# Recognition of a cupredoxin-like domain by an antibody Fv

The target was an EfeO-type cupredoxin-like domain-containing protein from Methylocystis echinoides, possibly a single domain of it. The site spanned strands and loops, mixing nonpolar side chains with glutamates, histidines and lysines.

Target sequence: MCDPAAASTTVVIEKFAFSPAEISAPVGARILFLNRDQAPHAVVGENVNGEVFHSQEHIEEDGTYSVELTTPGEIEFHCGVHSAMKGRITVSK

Starting Fv: VH: QVQLQQSGAELVRPGTSVKMSCKAAGYTVEDLFLGWIKQRPGHGLEWIGDILLASGVANYNEKFKVKATLTADTSSVTAYMQLSSLTSEDSAIYYCTREEPYDKYYWGQGTLVTVSA VL: DIVMTQSPSSLAMSVGQKVTLSCKSSQSLYSSFHKGNKLAWYQQKPGQSPKMLVYFASKRFSGVPDRFIGSGSGTDFTLTISSVQAEDLADYFCQQDMRGRLTFGAGTKLELK

Here is the predicted structure of the unmutated complex.
């Protein structure tokens, strides 16, 4: 039987895009960003009150960044290097 | 130096659609993000959205999500924007932009759209 | 949306005078990730497209003359033209890029006396 509190979602960074770009997950879930591009990328997440998380400066090829979702609501994220790379997380209670 | 080449001015009637283009020949397509910006006198500059040319993945300003449709043709290295259900409020200059890493932007020459009854 | 407020709306200056333009944002433009403020300044001459002058609040874009000086942090930013030249007659816009979703100030029109 799966433990819902251990659930995680992987976002693959490839071809200058996040996949999936739209995520729904509950508070306590973990998001794992995995870079499959040769180019380095980054992730910066923001809600209405400002920045709520950011990765290391460069997520290198095959590198990762993970974050736990602690606050319900909408988080918009983008690549800190290529700001047009965008995604969104809807965090449910 | 290659520049963004936008299509020519459009004179159109209310209730119709218009489609404009932005050609970025000479750039590699894999990291080519093209954006669109509206400029009306008295209303300043408004970001409409952007598109990754290689994939056709687009992001929209919610204000324009119904009005504008962004598409791309990878083989011709061209992005397109279609504006639907035109009104006089859509009369503006529309700029295409190219993003470089860390918030640098280059602009095309603009496409003037005039919506006249 | 982050609201960008510019002042003054217009001003007239003589060649050689120092000009200071103000831009204020409705929230901080500081990014801890970038360790800098995500604010740009643009120049738009009549009949032309906007051209970037400054990015990250204070970094001059390639080819921009030294007389254009960006400064400020947080919510308050300025563009200074240390000695106005005739070719500087233009509209000047500030722009934020905190989330890759751009908003712009309404602009300042610089006119020659």
């Amino acid at each position: 039987m799966c433990d819902p509190a251990a659930a995680s979602t992987t976002v693959v960074i490839e071809k200058f895009a996040f996949s999936p770009a739209e995520i729904s997950a509950p508070v306590g879930a973990r998001i794992l960003f995995l870079n499959r591009d040769q180019a380095p990328h980054a992730v910066v997440g923001e809600n209405v009150n400002g920045e709520v998380f950011h990765s290391q400066e460069h997520i290198e090829e095959d590198g990762t960044y993970s974050v736990e979702l602690t606050t319900p609501g909408e988080i918009e994220f983008h690549c800190g290097v290529h700001s047009a790379m965008k995604g969104r997380i809807t965090v449910s209670k | 130096q290659v520049q963004l080449q936008q299509s020519g001015a459009e004179l159109v009637r209310p209730g119709t659609s218009v489609k404009m283009s932005c050609k970025a020949a000479g750039y590699t397509v894999e990291d080519l993000f093209l954006g669109w910006i509206k400029q009306r006198p008295g209303h300043g500059l408004e970001w409409i959205g952007d598109i990754l040319l290689a994939s056709g993945v687009a992001n929209y300003n919610e204000k324009f999500k119904v009005k504008a449709t962004l598409t791309a043709d990878t083989s011709s290295v061209t992005a397109y924007m279609q504006l639907s259900s035109l009104t006089s409020e859509d009369s503006a200059i529309y700029y295409c932009t190219r993003e470089e890493p860390y918030d640098k932007y280059y602009w095309g020459q603009g496409t003037l759209v005039t919506v006249s009854a | 949306d982050i609201v960008m407020t510019q002042s003054p709306s217009s001003l007239a200056m003589s060649v050689g005078q120092k000009v200071t333009l103000s831009c204020k944002s409705s929230q901080s433009l500081y990014s801890s990730f970038h360790k800098g403020n995500k604010l740009a300044w643009y120049q738009q001459k009549p009949g032309q497209s906007p051209k970037m002058l400054v990015y990250f609040a204070s970094k001059r874009f390639s080819g921009v003359p030294d007389r254009f000086i960006g400064s400020g942090s947080g919510t308050d930013f300025t563009l200074t033209i240390s000695s106005v030249q005739a070719e500087d007659l233009a509209d000047y816009f500030c722009q934020q890029d905190m989330r890759g979703r751009l908003t712009f100030g309404a602009g300042t029109k610089l006119e020659l006396k």

Binder residues are marked VH or VL, and unmarked residues belong to the target. Numbering is sequential along each chain and follows no antibody scheme. All structures and binding effects described here were computed, and none was measured. Each candidate was made from the baseline, the best design up to that point, and compared with it.

## CDR-H3 and the light-chain loops

Combining VH Tyr102Gly, VL Phe33Gln and VL Arg99Gly greatly reduced predicted binding. VH Tyr102 had rested on Val81 and hydrogen-bonded to its backbone and to His58, whereas glycine only grazed Val81. VL Phe33 had covered Ala42, Val44, His54, Glu57 and Gly80; glutamine gave up Ala42 and Gly80, though it bonded to the Glu57 backbone. The salt bridge from VL Arg99 to Glu46 also vanished. Any of these losses could have contributed.

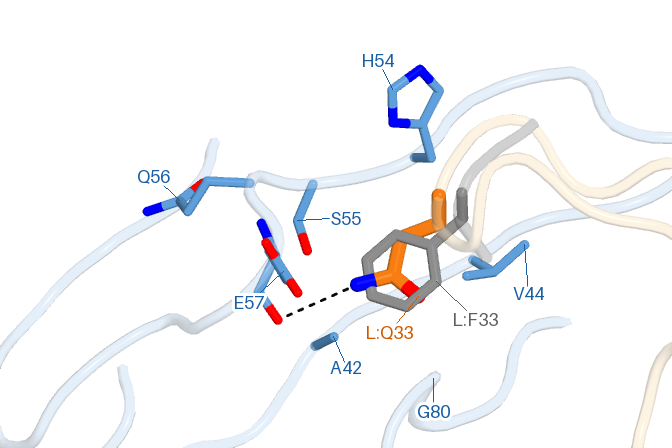
VL Phe33Gln near Ala42, Val44 and His54, with the old side chain gray, the new one orange and target residues blue. Each close-up shows one of several predicted models, with close polar atoms joined by dashes; the text counts only contacts that most of the models share.

VL Arg99Lys was predicted to be neutral and was not retained. Lysine still lay against Glu46, but traded the salt bridge there and a hydrogen bond to the Asn47 backbone for a salt bridge with Glu76. With two carboxylates nearby, one ion pair apparently could replace another.

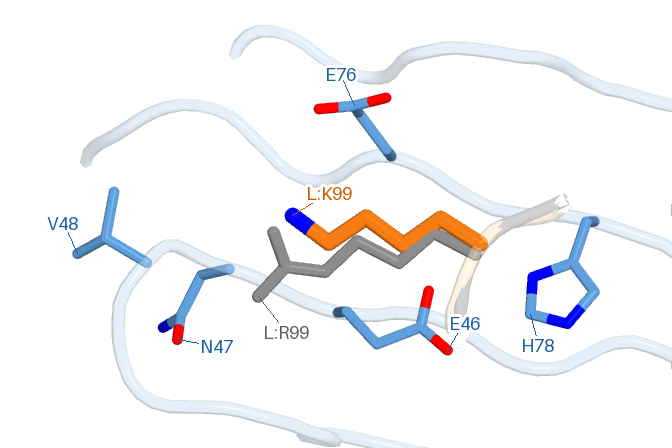
VL Arg99Lys with Glu46, Asn47 and Glu76.

With VL Asp97Asn, predicted affinity increased, and this candidate became the baseline. Both side chains hydrogen-bonded to Ser83, and VL Arg101 gained contact with Lys86. The amide may have helped by preserving the bond without bringing a negative charge to a partly acidic surface.

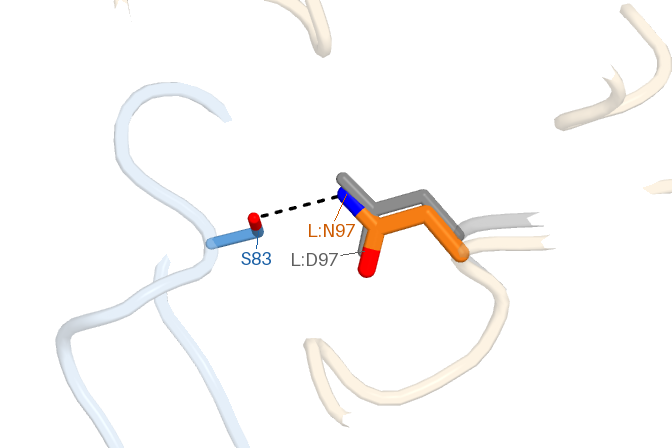
VL Asp97Asn beside Ser83.

VL Ser31Asp came out far behind in the prediction. The serine had hydrogen-bonded to Glu51, and aspartate put a second carboxylate beside that residue, making repulsion the likely cause. The bond between VH Tyr105 and Ser83 was also lost.

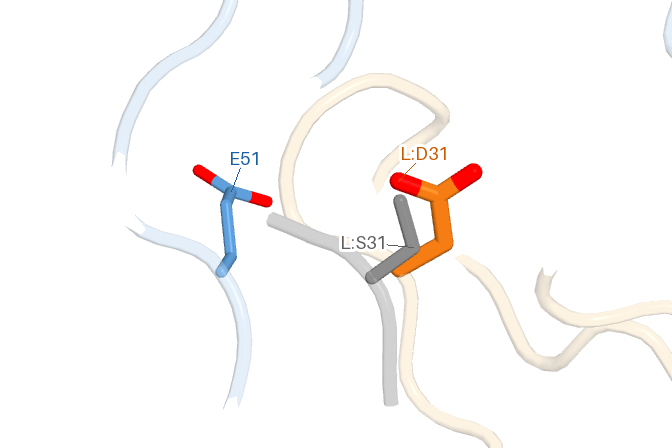
VL Ser31Asp beside Glu51.

## The surfaces around Phe16, Val44 and Val81

VH Glu30Asn with VL Phe33Lys was predicted to be strongly deleterious. The candidate could not be placed reliably on the target, so its contacts were unknown. VH Glu30 had only brushed Phe16, while VL Phe33 had covered the broad patch around Val44. Replacing that ring with a charge was the more plausible cause, although it was not tested alone.

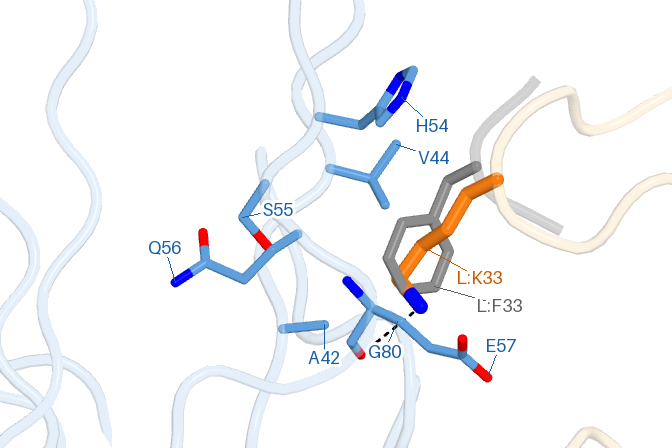
VL Phe33Lys with Val44, His54 and Glu57.

Predicted affinity decreased sharply with VH Leu52Tyr and VH Tyr102Arg. The new tyrosine lay against Phe16 as leucine had, but arginine lost the backbone hydrogen bond and close fit with Val81. VH Pro101 also left Val81, while VH Phe33 gained His82. The contacts suggested that a loosened CDR-H3 was responsible.

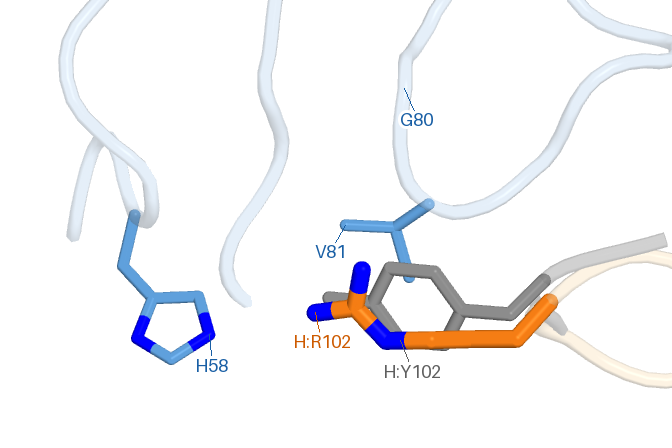
VH Tyr102Arg with His58, Gly80 and Val81.

A candidate carrying VH Tyr102Gly, VL Ser32Lys and VL Arg99Leu fell behind in the prediction. Glycine made no lasting contact, VH Pro101 parted from Val81, and VH Tyr105 lost its bond to Ser83. Lysine kept a backbone bond to Glu51 but lost the serine's side-chain bond, and leucine touched Glu46 without bonding to Asn47. The separate costs could not be told apart.

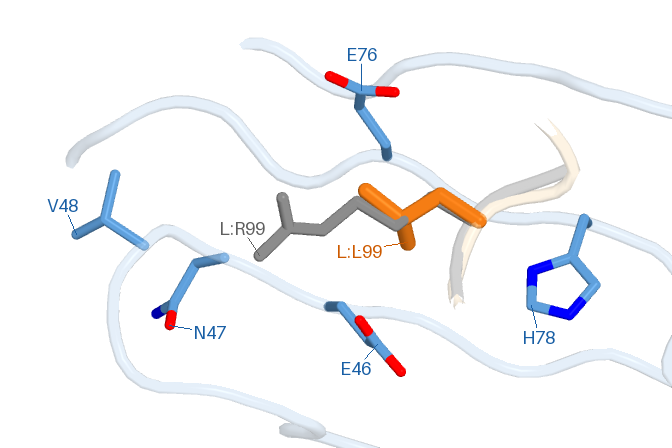
VL Arg99Leu with Glu46, Asn47 and Glu76.

On its own, VH Tyr102Asn reduced predicted binding. The backbone hydrogen bond to Val81 survived, but the packing against that valine did not. The aromatic ring therefore seemed to matter in itself, probably by covering nonpolar surface that a small amide could not.

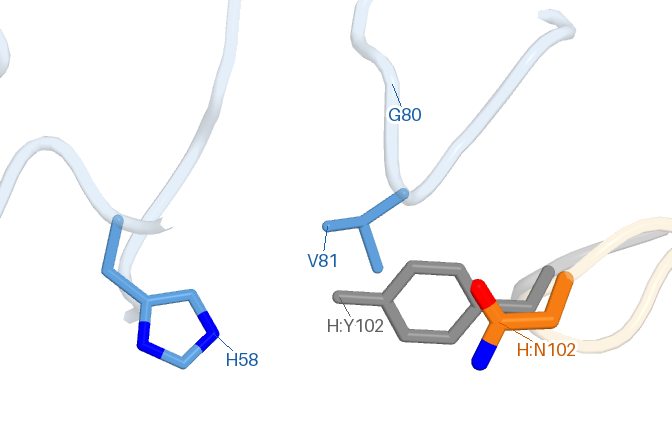
VH Tyr102Asn with His58, Gly80 and Val81.

Together, VH Phe33Tyr, VH Leu52Asp and VH Pro101Ser greatly decreased predicted affinity. No dependable bound arrangement emerged to explain why. In the baseline, VH Phe33 had touched Phe16, Ala84 and Met85, VH Leu52 had touched Phe16, and VH Pro101 had met Val81. All three mutations added polarity opposite nonpolar partners, a likely mismatch.

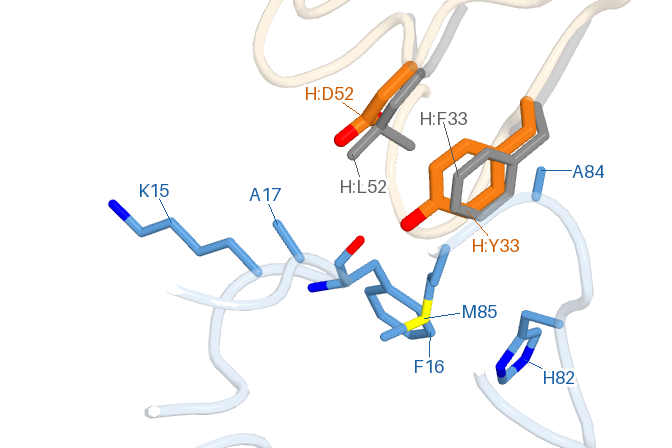
VH Phe33Tyr and VH Leu52Asp, superimposed on the baseline's pose, with Phe16, Ala84 and Met85.

## The glutamates and the CDR-H2 edge

VL Ser32Asn left predicted binding essentially unchanged, and the baseline stood. Serine had bonded to Glu51 through both backbone and side chain, whereas asparagine only skimmed Glu51 and His54. Those bonds apparently contributed little, perhaps because water could replace them.

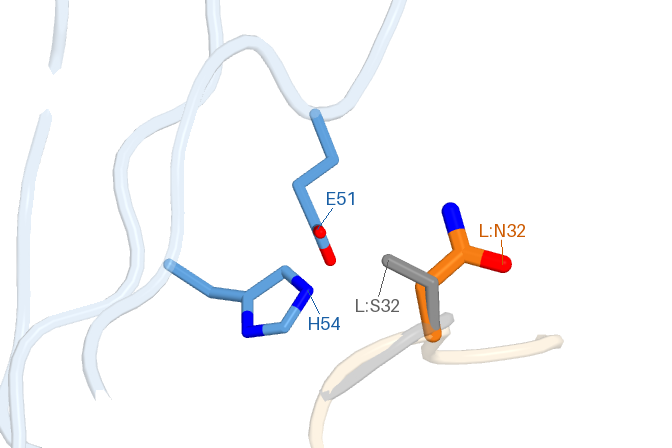
VL Ser32Asn with Glu51 and His54.

VH Val57Arg with VL Met98Lys came out ahead in the prediction, and both joined the baseline. Valine had made no stable contact, but the longer arginine reached Ala17 and hydrogen-bonded to the Phe18 backbone. Lysine turned methionine's glancing contact with Glu46 into close packing and a salt bridge. VL Arg101 lost contact with Lys86. Either mutation, or both, could have supplied the gain.

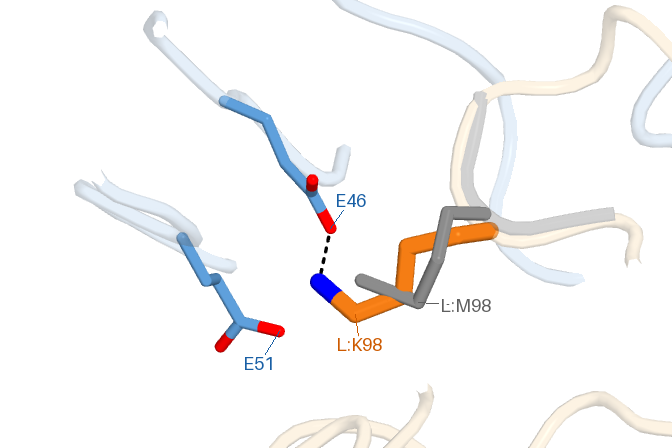
VL Met98Lys with Glu46 and Glu51.

Predicted binding was reduced by the combination of VH Asp50Ile, VL Phe33His and VL Arg101His. VL His33 preserved the phenylalanine's contacts and added bonds to the backbone of Gln56 and Glu57. However, two salt bridges disappeared, VH Asp50 with Lys86 and VL Arg101 with Glu76, and the heavy chain lost some contact with Ser83. The missing ion pairs offered the likeliest explanation.

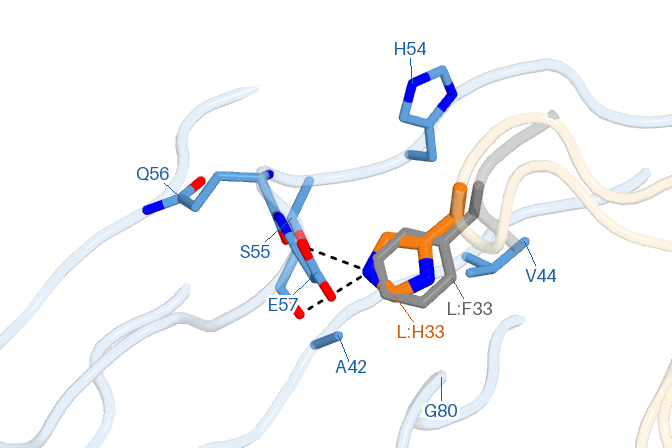
VL Phe33His with Val44, His54, Gln56 and Glu57.

## Where CDR-H2 and CDR-L1 met the target

VH Glu30Lys, VH Leu52Tyr and VL Phe33Ile were jointly predicted to be deleterious. The two VH positions met Phe16 much as before. Isoleucine gained Gln56 but no longer reached Ala42 or Gly80, and VH Pro101 lost Val81. A short, branched side chain may have fitted the Val44 patch less well, though its effect was not isolated.

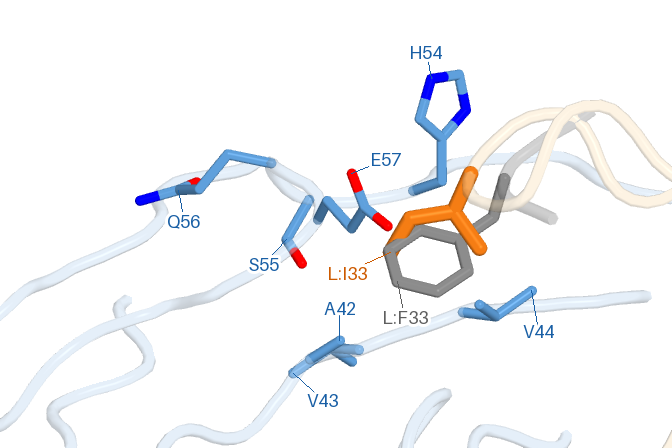
VL Phe33Ile with Ala42, Val44, His54 and Gln56.

The combination of VH Leu52Thr, VH Gly56Asp and VL Ser32Lys improved predicted binding and was carried forward. Threonine stayed against Phe16, and aspartate made no lasting contact. Lysine lay along Glu51 and kept the backbone bond, losing the serine's side-chain bonds to Glu51 and His54. VL Arg99 also lost its bond to Asn47.

Meanwhile, VH Phe33 gained contact with His82, VH Asp50 with Ala84, and VH Ala54 with Lys15. The smaller threonine may have let the heavy chain settle closer, but the mutated residues' own contacts did not clearly explain the gain.

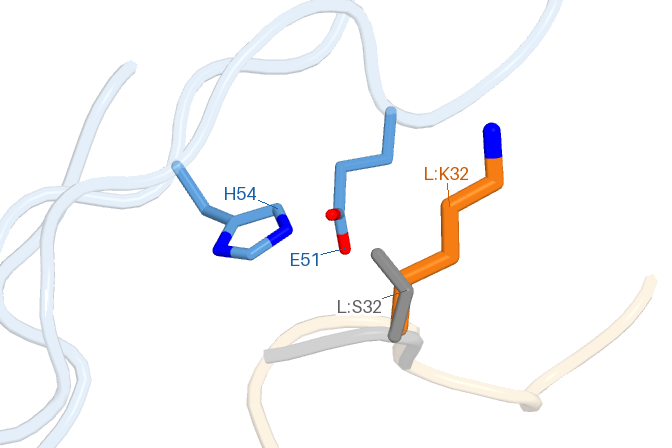
VL Ser32Lys with Glu51 and His54.

VL Phe33Met was neutral in the prediction, so phenylalanine stayed. Methionine reproduced the contacts with Ala42, Val44, His54, Glu57 and Gly80. This suggested that the patch needed broad nonpolar coverage more than an aromatic ring as such.

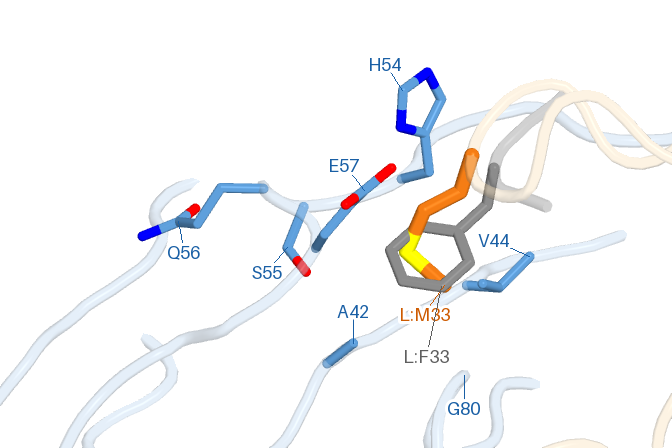
VL Phe33Met with Ala42, Val44, His54, Glu57 and Gly80.

With VH Thr52Met, VH Glu99Asn and VL Phe33Thr, predicted affinity decreased steeply. Methionine still touched Phe16, but asparagine lost the hydrogen bonds that VH Glu99 had made to the Ser83 side chain and the backbone of Ser83 and Ala84. VL Thr33 kept Glu57 and bonded to the Ser55 backbone, leaving most of the patch uncovered. These losses probably outweighed gains such as a salt bridge from VL Lys98 to Glu51.

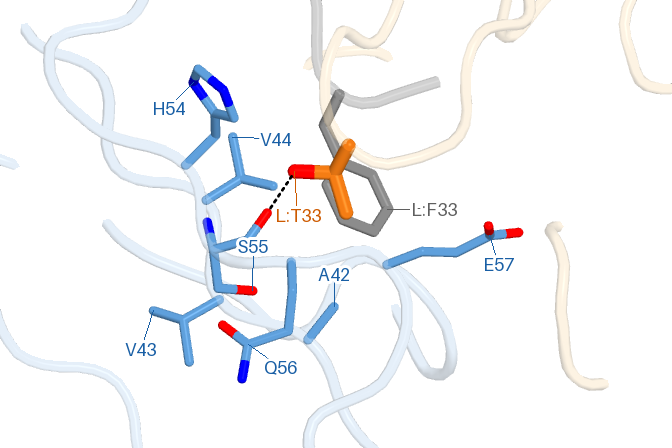
VL Phe33Thr with Val44, Ser55 and Glu57.

## The interface as a whole

The best design carried VH Leu52Thr, VH Gly56Asp, VH Val57Arg, VL Ser32Lys, VL Asp97Asn and VL Met98Lys. It came out far ahead of the starting Fv in the prediction, with a confidently modelled interface.

Final Fv: VH: QVQLQQSGAELVRPGTSVKMSCKAAGYTVEDLFLGWIKQRPGHGLEWIGDITLASDRANYNEKFKVKATLTADTSSVTAYMQLSSLTSEDSAIYYCTREEPYDKYYWGQGTLVTVSA VL: DIVMTQSPSSLAMSVGQKVTLSCKSSQSLYSKFHKGNKLAWYQQKPGQSPKMLVYFASKRFSGVPDRFIGSGSGTDFTLTISSVQAEDLADYFCQQNKRGRLTFGAGTKLELK

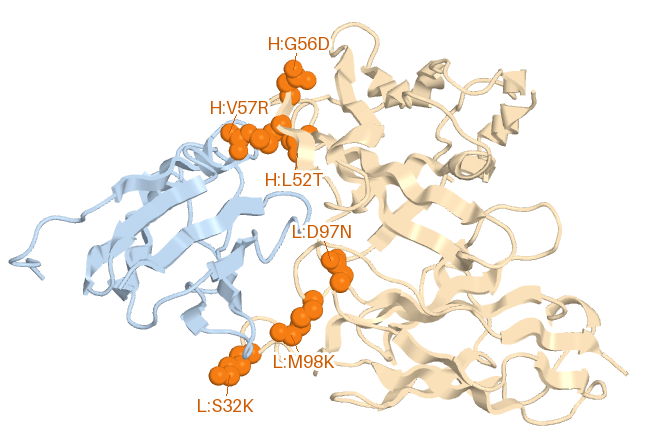
The final complex, with the target pale blue, the binder pale orange and side chains that differ from the start as orange spheres.

The predictions favored cover for three largely nonpolar areas. Val81 was best served by VH Tyr102, next to VH Pro101. The Val44 patch suited a large nonpolar side chain at VL position 33, either phenylalanine or methionine. Phe16 was met by VH Phe33 and a compact threonine at VH position 52.

Around these areas, the favored designs matched the target's polar groups. VH Glu99 bonded to Ser83 and Ala84, and neutral VL Asn97 was preferred to aspartate beside Ser83. VH Asp50 paired with Lys86, while VL Lys98, VL Arg99 and VL Arg101 offered positive charge to Glu46 and Glu76. The long VH Arg57 reached the Phe18 backbone.

The predictions argued most directly against an acid at VL position 31, beside Glu51, and against losing the ring over Val81. Combined mutations also suggested avoiding small or charged side chains at VL position 33, shortening VH Glu99, or breaking the salt bridges to Lys86 and Glu76.